The target was riboflavin synthase from Actinobacillus pleuropneumoniae, the enzyme that catalyses the last step of riboflavin biosynthesis. Its site took in the N-terminal segment, several strands and loops, and a helical region toward the C-terminus, with a mixture of nonpolar and charged side chains.

Target sequence: MFTGIIEEVGKIAQIHKQGEFAVVTINATKVLQDVHLGDTIAVNGVCLTVTSFSSNQFTADVMSETLKRTSLGELKSNSPVNLERAMAANGRFGGHIVSGHIDGTGEIAEITPAHNSTWYRIKTSPKLMRYIIEKGSITIDGISLTVVDTDDESFRVSIIPHTIKETNLGSKKIGSIVNLENDIVGKYIEQFLLKKPADEPKSNLSLDFLKQAGF

The starting design, a helical minibinder of 93 residues: NHHERRRLAAIRAYREQIQAANKLIALFQVQLEFARQLKGRIEREIAANDTENDQHRLAQAEEKMARYRRYIRLFRRLRRMARRALRRAEAAQ

Computed backbone of the complex, before any changes:
């Protein structure tokens, strides 16, 4: 289970492709303080299982499909990566019941400085845009952020300087690919609305109500 | 009978909404507990060496906890509404 609160920015030490998978070696310190083999660490929001570690590195296997479907396929030596440990429930779940499932990717289309923040516009597919709503949550490269606004093909987030400093966003440029994970709440609210009988009033679950609740 | 089929479809839809709400409430309670555990870890780190980054991470963890509490309240309310609608549909026979 991941919160979207980045603990550390690590760096890719090496990516060694071996046919259907790659072995990724990542430099880190904080997330390794209590690590065990088989633990899950989110790397730019992608759940990876630790296969080996030392005091300053860990390795994980990444399937070719994961490289194709996520921004991990674009990583190189020295690429900065957002790291978050899975919360250590007793017995450790592994990554399968934990969100860290990437719904798709987006492309940074605009970066606009503002007084106390930086605005990022992310372009993505209509499939993902369906669940991205103003004032809702979105996870970008493992970072939980609030959506400022949307149009048919993109959304914006406003990023404060501490988030840029303490995540990989400071290294991103226009054209950079990022991993996107939709807020699970948005998906279940939509399911809830779609199963509503036709003659039930819509006023019981208004857009304004959802915005107040942080959707 | 068109009216009876419509009524039975509504009953099934309300039951599914109640089940979905139960599942979401349970999920958010788990998420709230994880955010609480993260807060505790950050507090111990601050006690050892207080940094601006850890203070910001603490505030983020507290915001997450507040958000999941709001989600639990929302879906409890939606569940109550669906339960009331279900009772009406069952009584309309």

All structures and binding effects described here were computed, so however plausible, they remain predictions without measurement behind them. Each design was made from the best one so far, called the reference, and compared with it. The first reference was the starting design, which could not be placed reliably on the target.

The first design changed F to Y at position 75, in the binder's second helix, and predicted binding stayed about the same. The edit added a hydroxyl to an aromatic ring, but neither version had a dependable pose in which to judge its contacts. It was not kept.

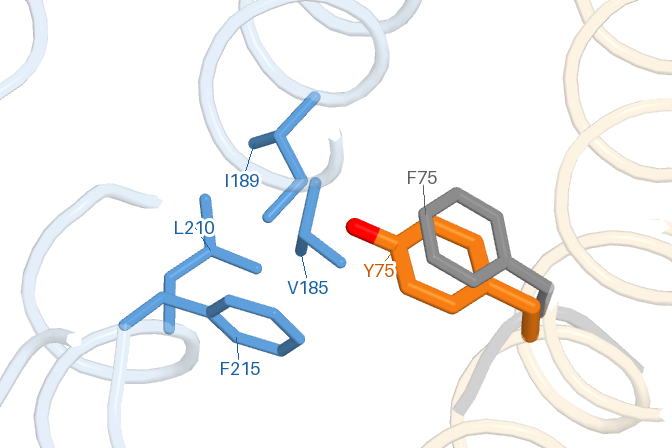
F to Y at position 75, with the old side chain gray, the new one orange, and target V185, I189, L210 and F215 blue. Dashes in these pictures mark polar contacts in a single prediction; the text goes by what most predictions agree on, which may be fewer bonds.

Changing Q to R at both positions 37 and 60 was predicted to impair binding. Each helix gained a long, positively charged side chain in place of a neutral amide. With the binder's placement still uncertain, no contact explained the loss.

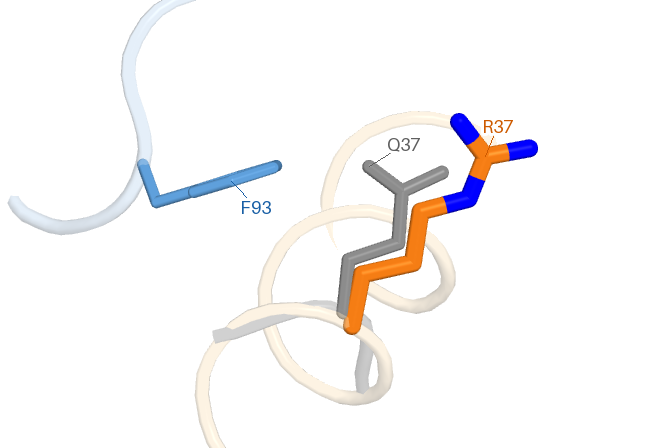
Q to R at position 37 with target F93, the old binder overlaid on the new pose.

Q to F at position 31, together with R to Q at position 67, made little difference to predicted binding. The first helix gained an aromatic ring and the second lost a charge, but the complex remained poorly defined.

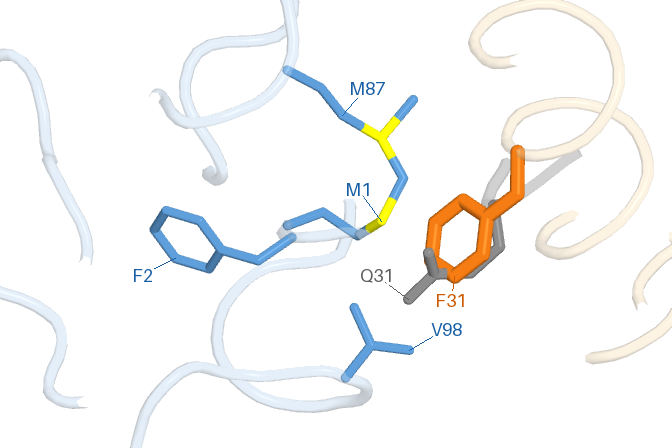
Q to F at position 31, with target M1, F2, M87 and V98.

The next design combined A to V at position 10 with L to F at position 27, and predicted binding was essentially unchanged. It did adopt a credible pose, with F27 of the first helix against target H96 and I184, while binder V10 found no lasting partner. Neither edit was carried forward.

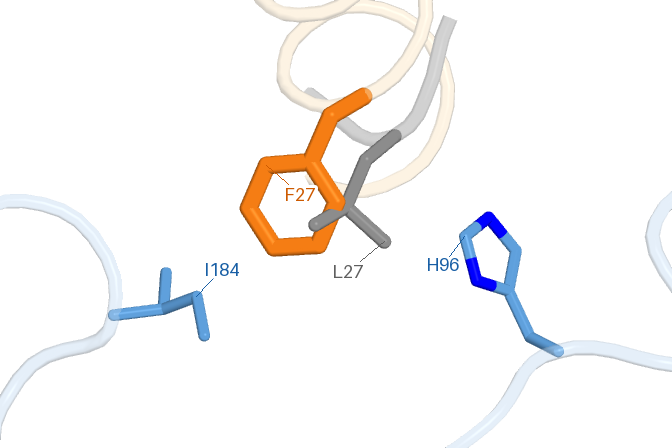
L to F at position 27, with target H96 and I184.

R to Y at position 41 and H to E at position 56 gave a predicted loss. These edits, one in each helix, made the binder more negative, but without a trustworthy pose the cause stayed unknown.

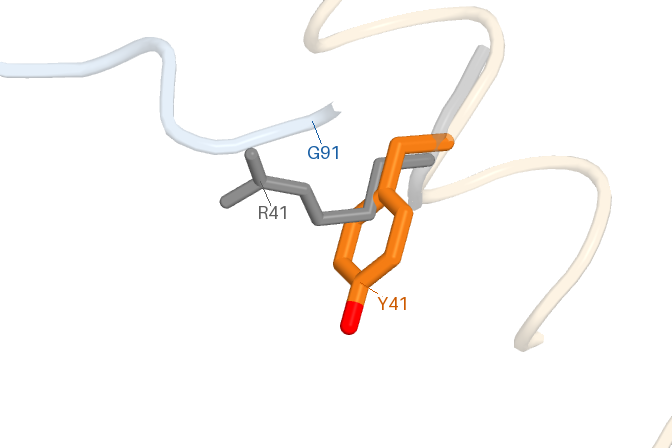
R to Y at position 41 with target G91, the old binder superimposed on the new pose.

With R to K at position 41 and L to W at position 74, predicted binding held level. The first edit preserved a positive charge and the second enlarged a nonpolar side chain on the second helix. The binder's position remained unresolved, and the reference stood.

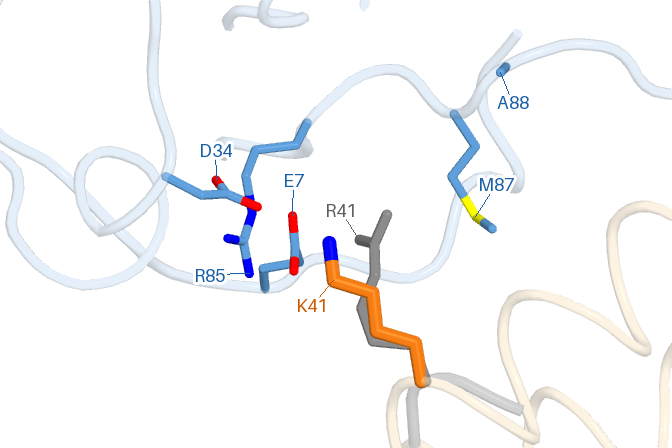
R to K at position 41, with target E7, D34, R85, M87 and A88.

Q to R at position 60 and K to S at position 64 had no clear predicted effect. Together they moved a positive charge about one turn along the second helix, and no reliable contacts could be read before or after.

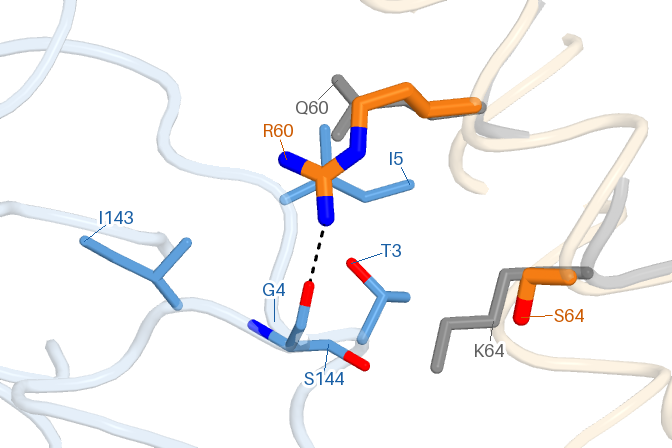
Q to R at position 60 and K to S at position 64, with target T3, G4, I5, I143 and S144.

N to Y at position 53 and D to Y at position 54 were predicted to impair binding slightly. Bulky rings replaced small polar groups early in the second helix, though the pose was too uncertain to show why that mattered.

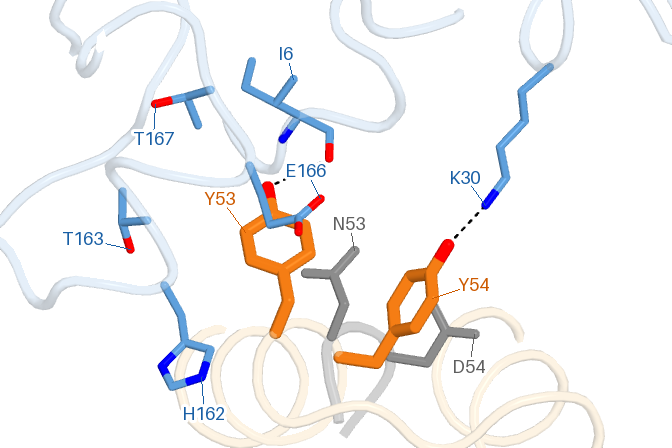
N to Y at position 53 and D to Y at position 54, with target I6, K30, H162 and E166.

K to D at position 23 and L to E at position 27 produced a predicted gain. The binder now had a defined pose, yet its D23 made no persistent contact and its E27 only grazed target I97. Such sparse contacts did not explain the gain, and neither of these first-helix edits was tested alone. The design became the reference.

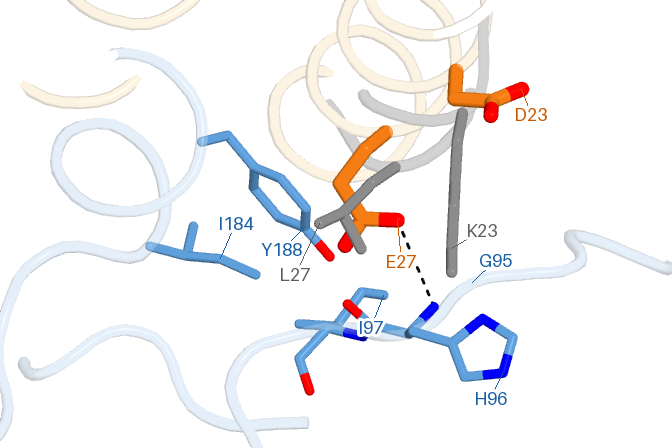
K to D at position 23 and L to E at position 27, with target H96, I97, I184 and Y188.

A single edit, N to H at position 53, was predicted to improve binding. The asparagine had hydrogen-bonded to target H162 and rested against both H162 and E166. Histidine kept those interactions and added a hydrogen bond to the backbone of target I6, while binder F34 gained contact with target F2 and T3. The ring probably spanned the gap between two parts of the site better than the shorter amide could. The edit was carried forward.

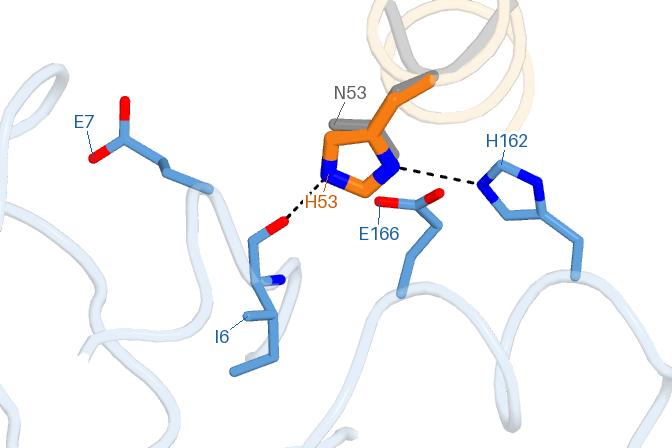
N to H at position 53, with target I6, E7, H162 and E166.

A to W at position 9 and D to Q at position 54 brought a predicted loss. The alanine had only brushed target P201, whereas the tryptophan lay against target P197 and E200. The neutral glutamine, however, gave up the salt bridge from binder D54 to target K30, and binder F34 lost target F2, T3 and M87. These losses may have outweighed the new contacts, although the edits were not separated.

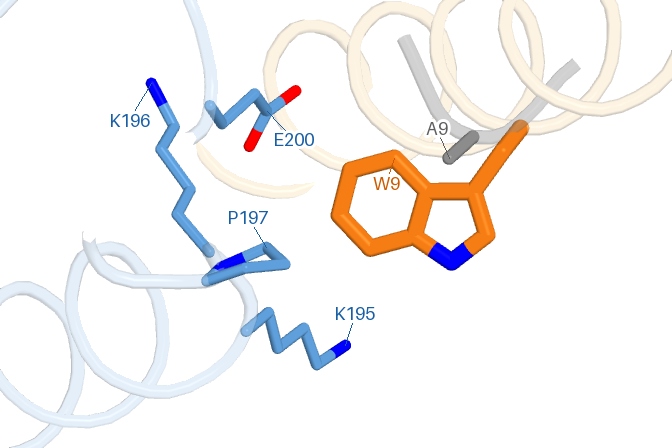
A to W at position 9, with target K195, K196, P197 and E200.

Changing R to K at position 57 caused a large predicted loss. From the second helix, the arginine had lain along target I5 and E7 and formed a salt bridge with E7, despite the nearby positive charge of target K30. With lysine, the binder could no longer be placed reliably. Since the charge was preserved, the reach and broad hydrogen-bonding head of arginine were probably what this spot needed.

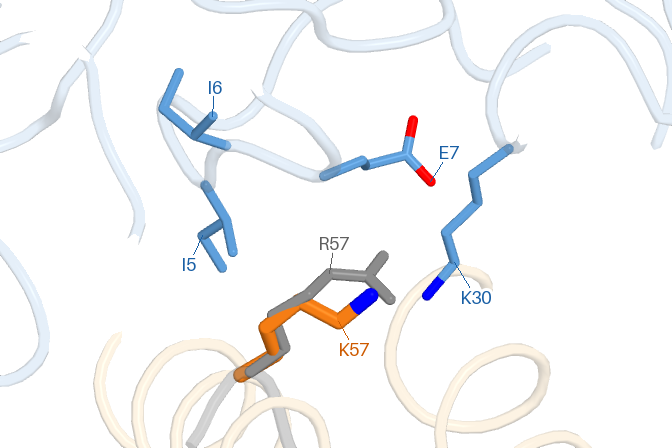
R to K at position 57, with target I5, I6, E7 and K30.

L to M at position 24 and E to D at position 45 left predicted binding about where it was. Methionine met target Y188 as leucine had. The shorter acid kept the salt bridge to target K30 and lost the one to R85, but also escaped the like charge of target E7. The pose shifted, bringing binder A10 and Y14 to the target's P197 to E200 stretch and loosening binder K64 from target T3 and I5. The changes may have cancelled out, and neither edit was kept.

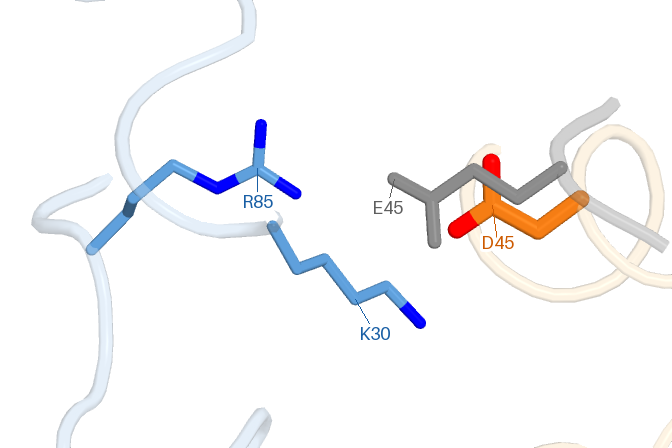
E to D at position 45, with target K30 and R85.

Y to D at position 14 was neutral for predicted binding. Neither side chain engaged the target consistently from this part of the first helix. As the pose shifted, binder Q17 gained a hydrogen bond to the backbone of target F192, and binder E45 lost its salt bridges to target K30 and R85. This looked like an even trade, and the reference was retained.

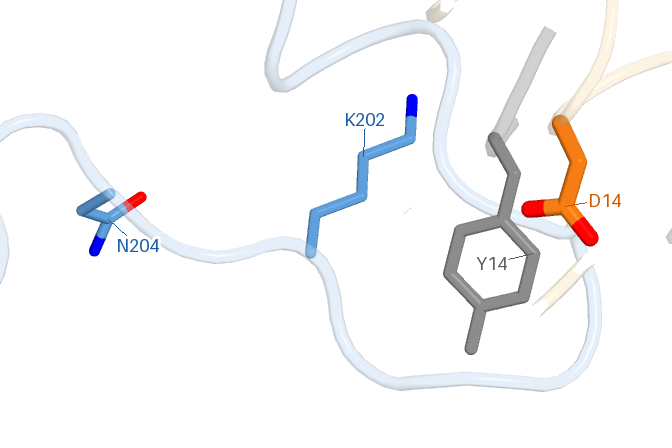
Y to D at position 14, with target K202 and N204.

L to A at position 24 and E to Q at position 33 yielded a large predicted gain. Alanine still touched target Y188, while position 33 had no regular partner before or after. Along the first helix, binder E27 now met target Y188, binder Q17 hydrogen-bonded to the backbone of target F192, and binder A10 reached target P197, although binder L78 lost target F209. A smaller residue at 24 may have let the helix settle closer, which would fit the lack of gain in the design with methionine there. Removing the charge at 33 could also have contributed. Both edits entered the reference.

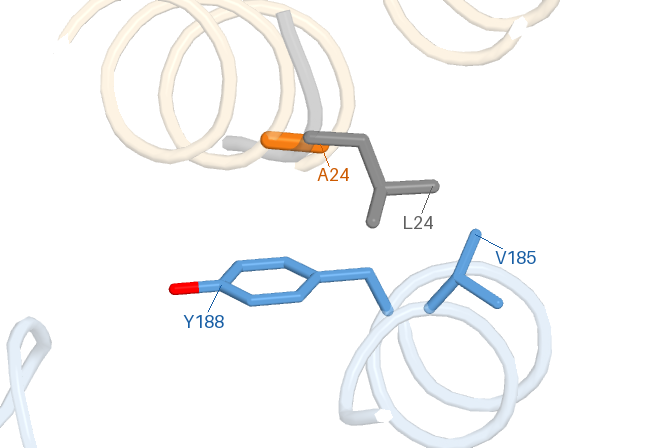
L to A at position 24, with target V185 and Y188.

Q to E at position 17 and H to K at position 53 were predicted to impair binding severely. Glutamate formed a salt bridge with target K196 and a hydrogen bond with S203, but lacked the amide donor for the bond to the F192 backbone. Lysine bonded to the backbone of target E7, giving up histidine's links to target I6 and H162. The first helix also came away from target P197. Either edit could have been responsible, as each traded away particular hydrogen bonds.

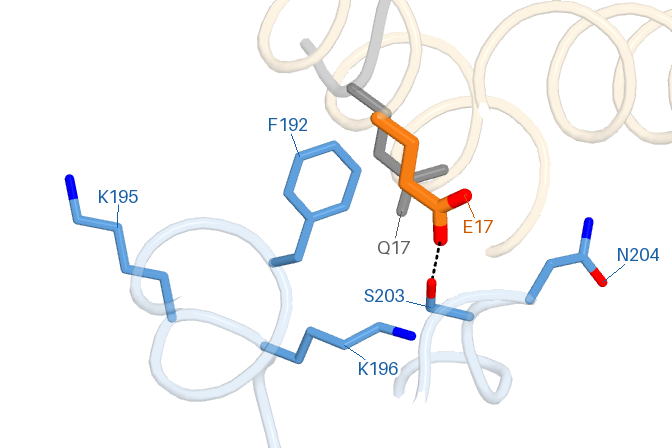
Q to E at position 17, with target F192, K195, K196, S203 and N204.

V to I at position 30 made no appreciable difference to predicted binding. Valine had only skimmed target M1, and isoleucine held no consistent contact. Nearby binder Q33, F34 and Q37 picked up target A89, while contacts such as binder H56 with target I160 fell away, perhaps offsetting them. The reference kept valine.

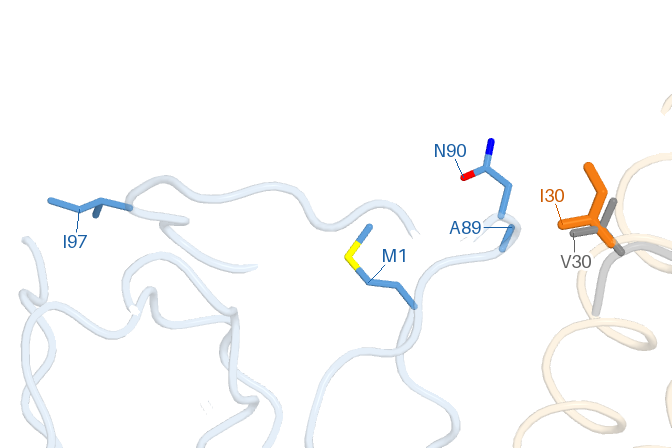
V to I at position 30, with target M1, A89, N90 and I97.

For F to L at position 28 with H to R at position 56, the result was a large predicted loss. Phenylalanine had covered target I184, V185 and Y188, whereas leucine scarcely reached V185. Arginine hydrogen-bonded to target H162 but left I160, and binder H53 lost its own bond to target H162. Poorer coverage of the nonpolar patch and competition for the target histidine were both plausible causes.

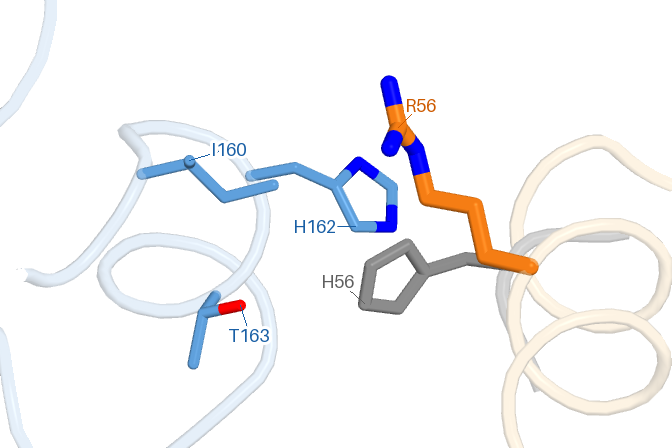
H to R at position 56, with target I160, H162 and T163.

Q to W at position 17 and R to I at position 70 led to a predicted loss. Tryptophan kept the hydrogen bond to the target F192 backbone and extended to P197 and E200. Isoleucine settled against target G214 and F215, where arginine had made only glancing contact with K135 and G214. Meanwhile binder A10 and A13 lost target P197, and binder E16 lost target K195. The large ring may have displaced its neighbours, though the edit at 70 could not be excluded.

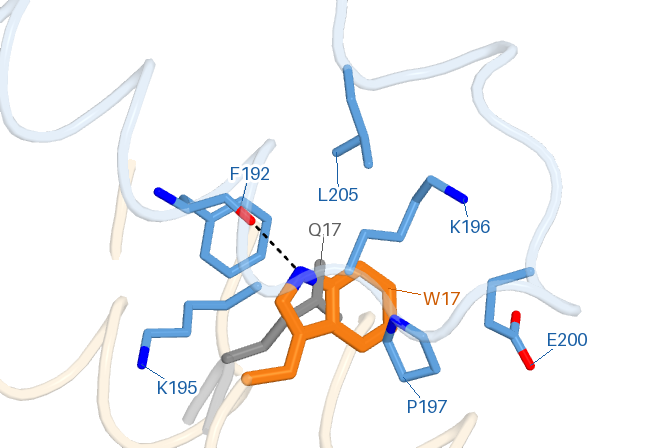
Q to W at position 17, with target F192, K195, K196, P197, E200 and L205.

The best design overall carried K to D at position 23, L to A at position 24, L to E at position 27, E to Q at position 33 and N to H at position 53. It showed a large predicted gain over the start, with a confidently modelled interface.

Its sequence: NHHERRRLAAIRAYREQIQAANDAIAEFQVQLQFARQLKGRIEREIAANDTEHDQHRLAQAEEKMARYRRYIRLFRRLRRMARRALRRAEAAQ

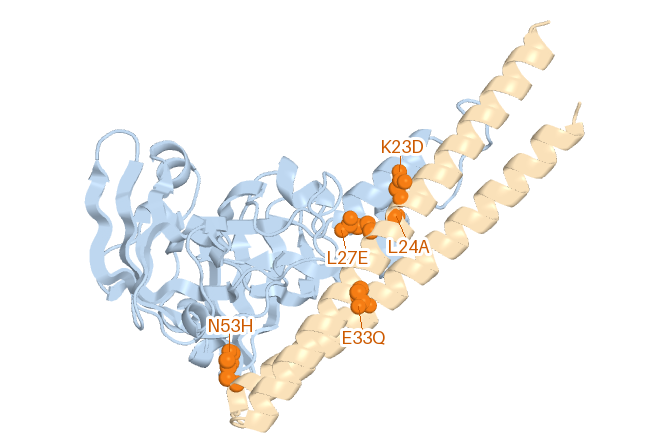
The whole final complex, with the target pale blue, the binder pale orange and side chains that differ from the start as orange spheres.

The predictions favored nonpolar cover for the target helix bearing I184, V185, Y188, I189 and F192. Binder F28, Y71, L74, F75 and L78 supplied it, with small alanines at 21 and 24 and E27 lying alongside. Binder F34 and L38 covered another patch, around target M1, T3, I5 and M87. Much of this rested on the modelled structure, since few of these positions were edited alone.

Among polar positions, the clearest preferences were arginine at 57, for target I5 and E7, and histidine at 53, linking the target I6 backbone to H162. Paired edits gave more tentative support to glutamine at 17 for the target F192 backbone, aspartate at 54 for target K30, and histidine at 56 beside target I160. Positions 14 and 30 tolerated the substitutions tried. The predictions argued against lysine at 57 and, less directly, against lysine at 53, shrinking the aromatic residue at 28, a long side chain at 24, or an acid or bulky ring at 17. They favored a close fit that preserved these hydrogen bonds, as extra contacts at one position often came at the expense of others.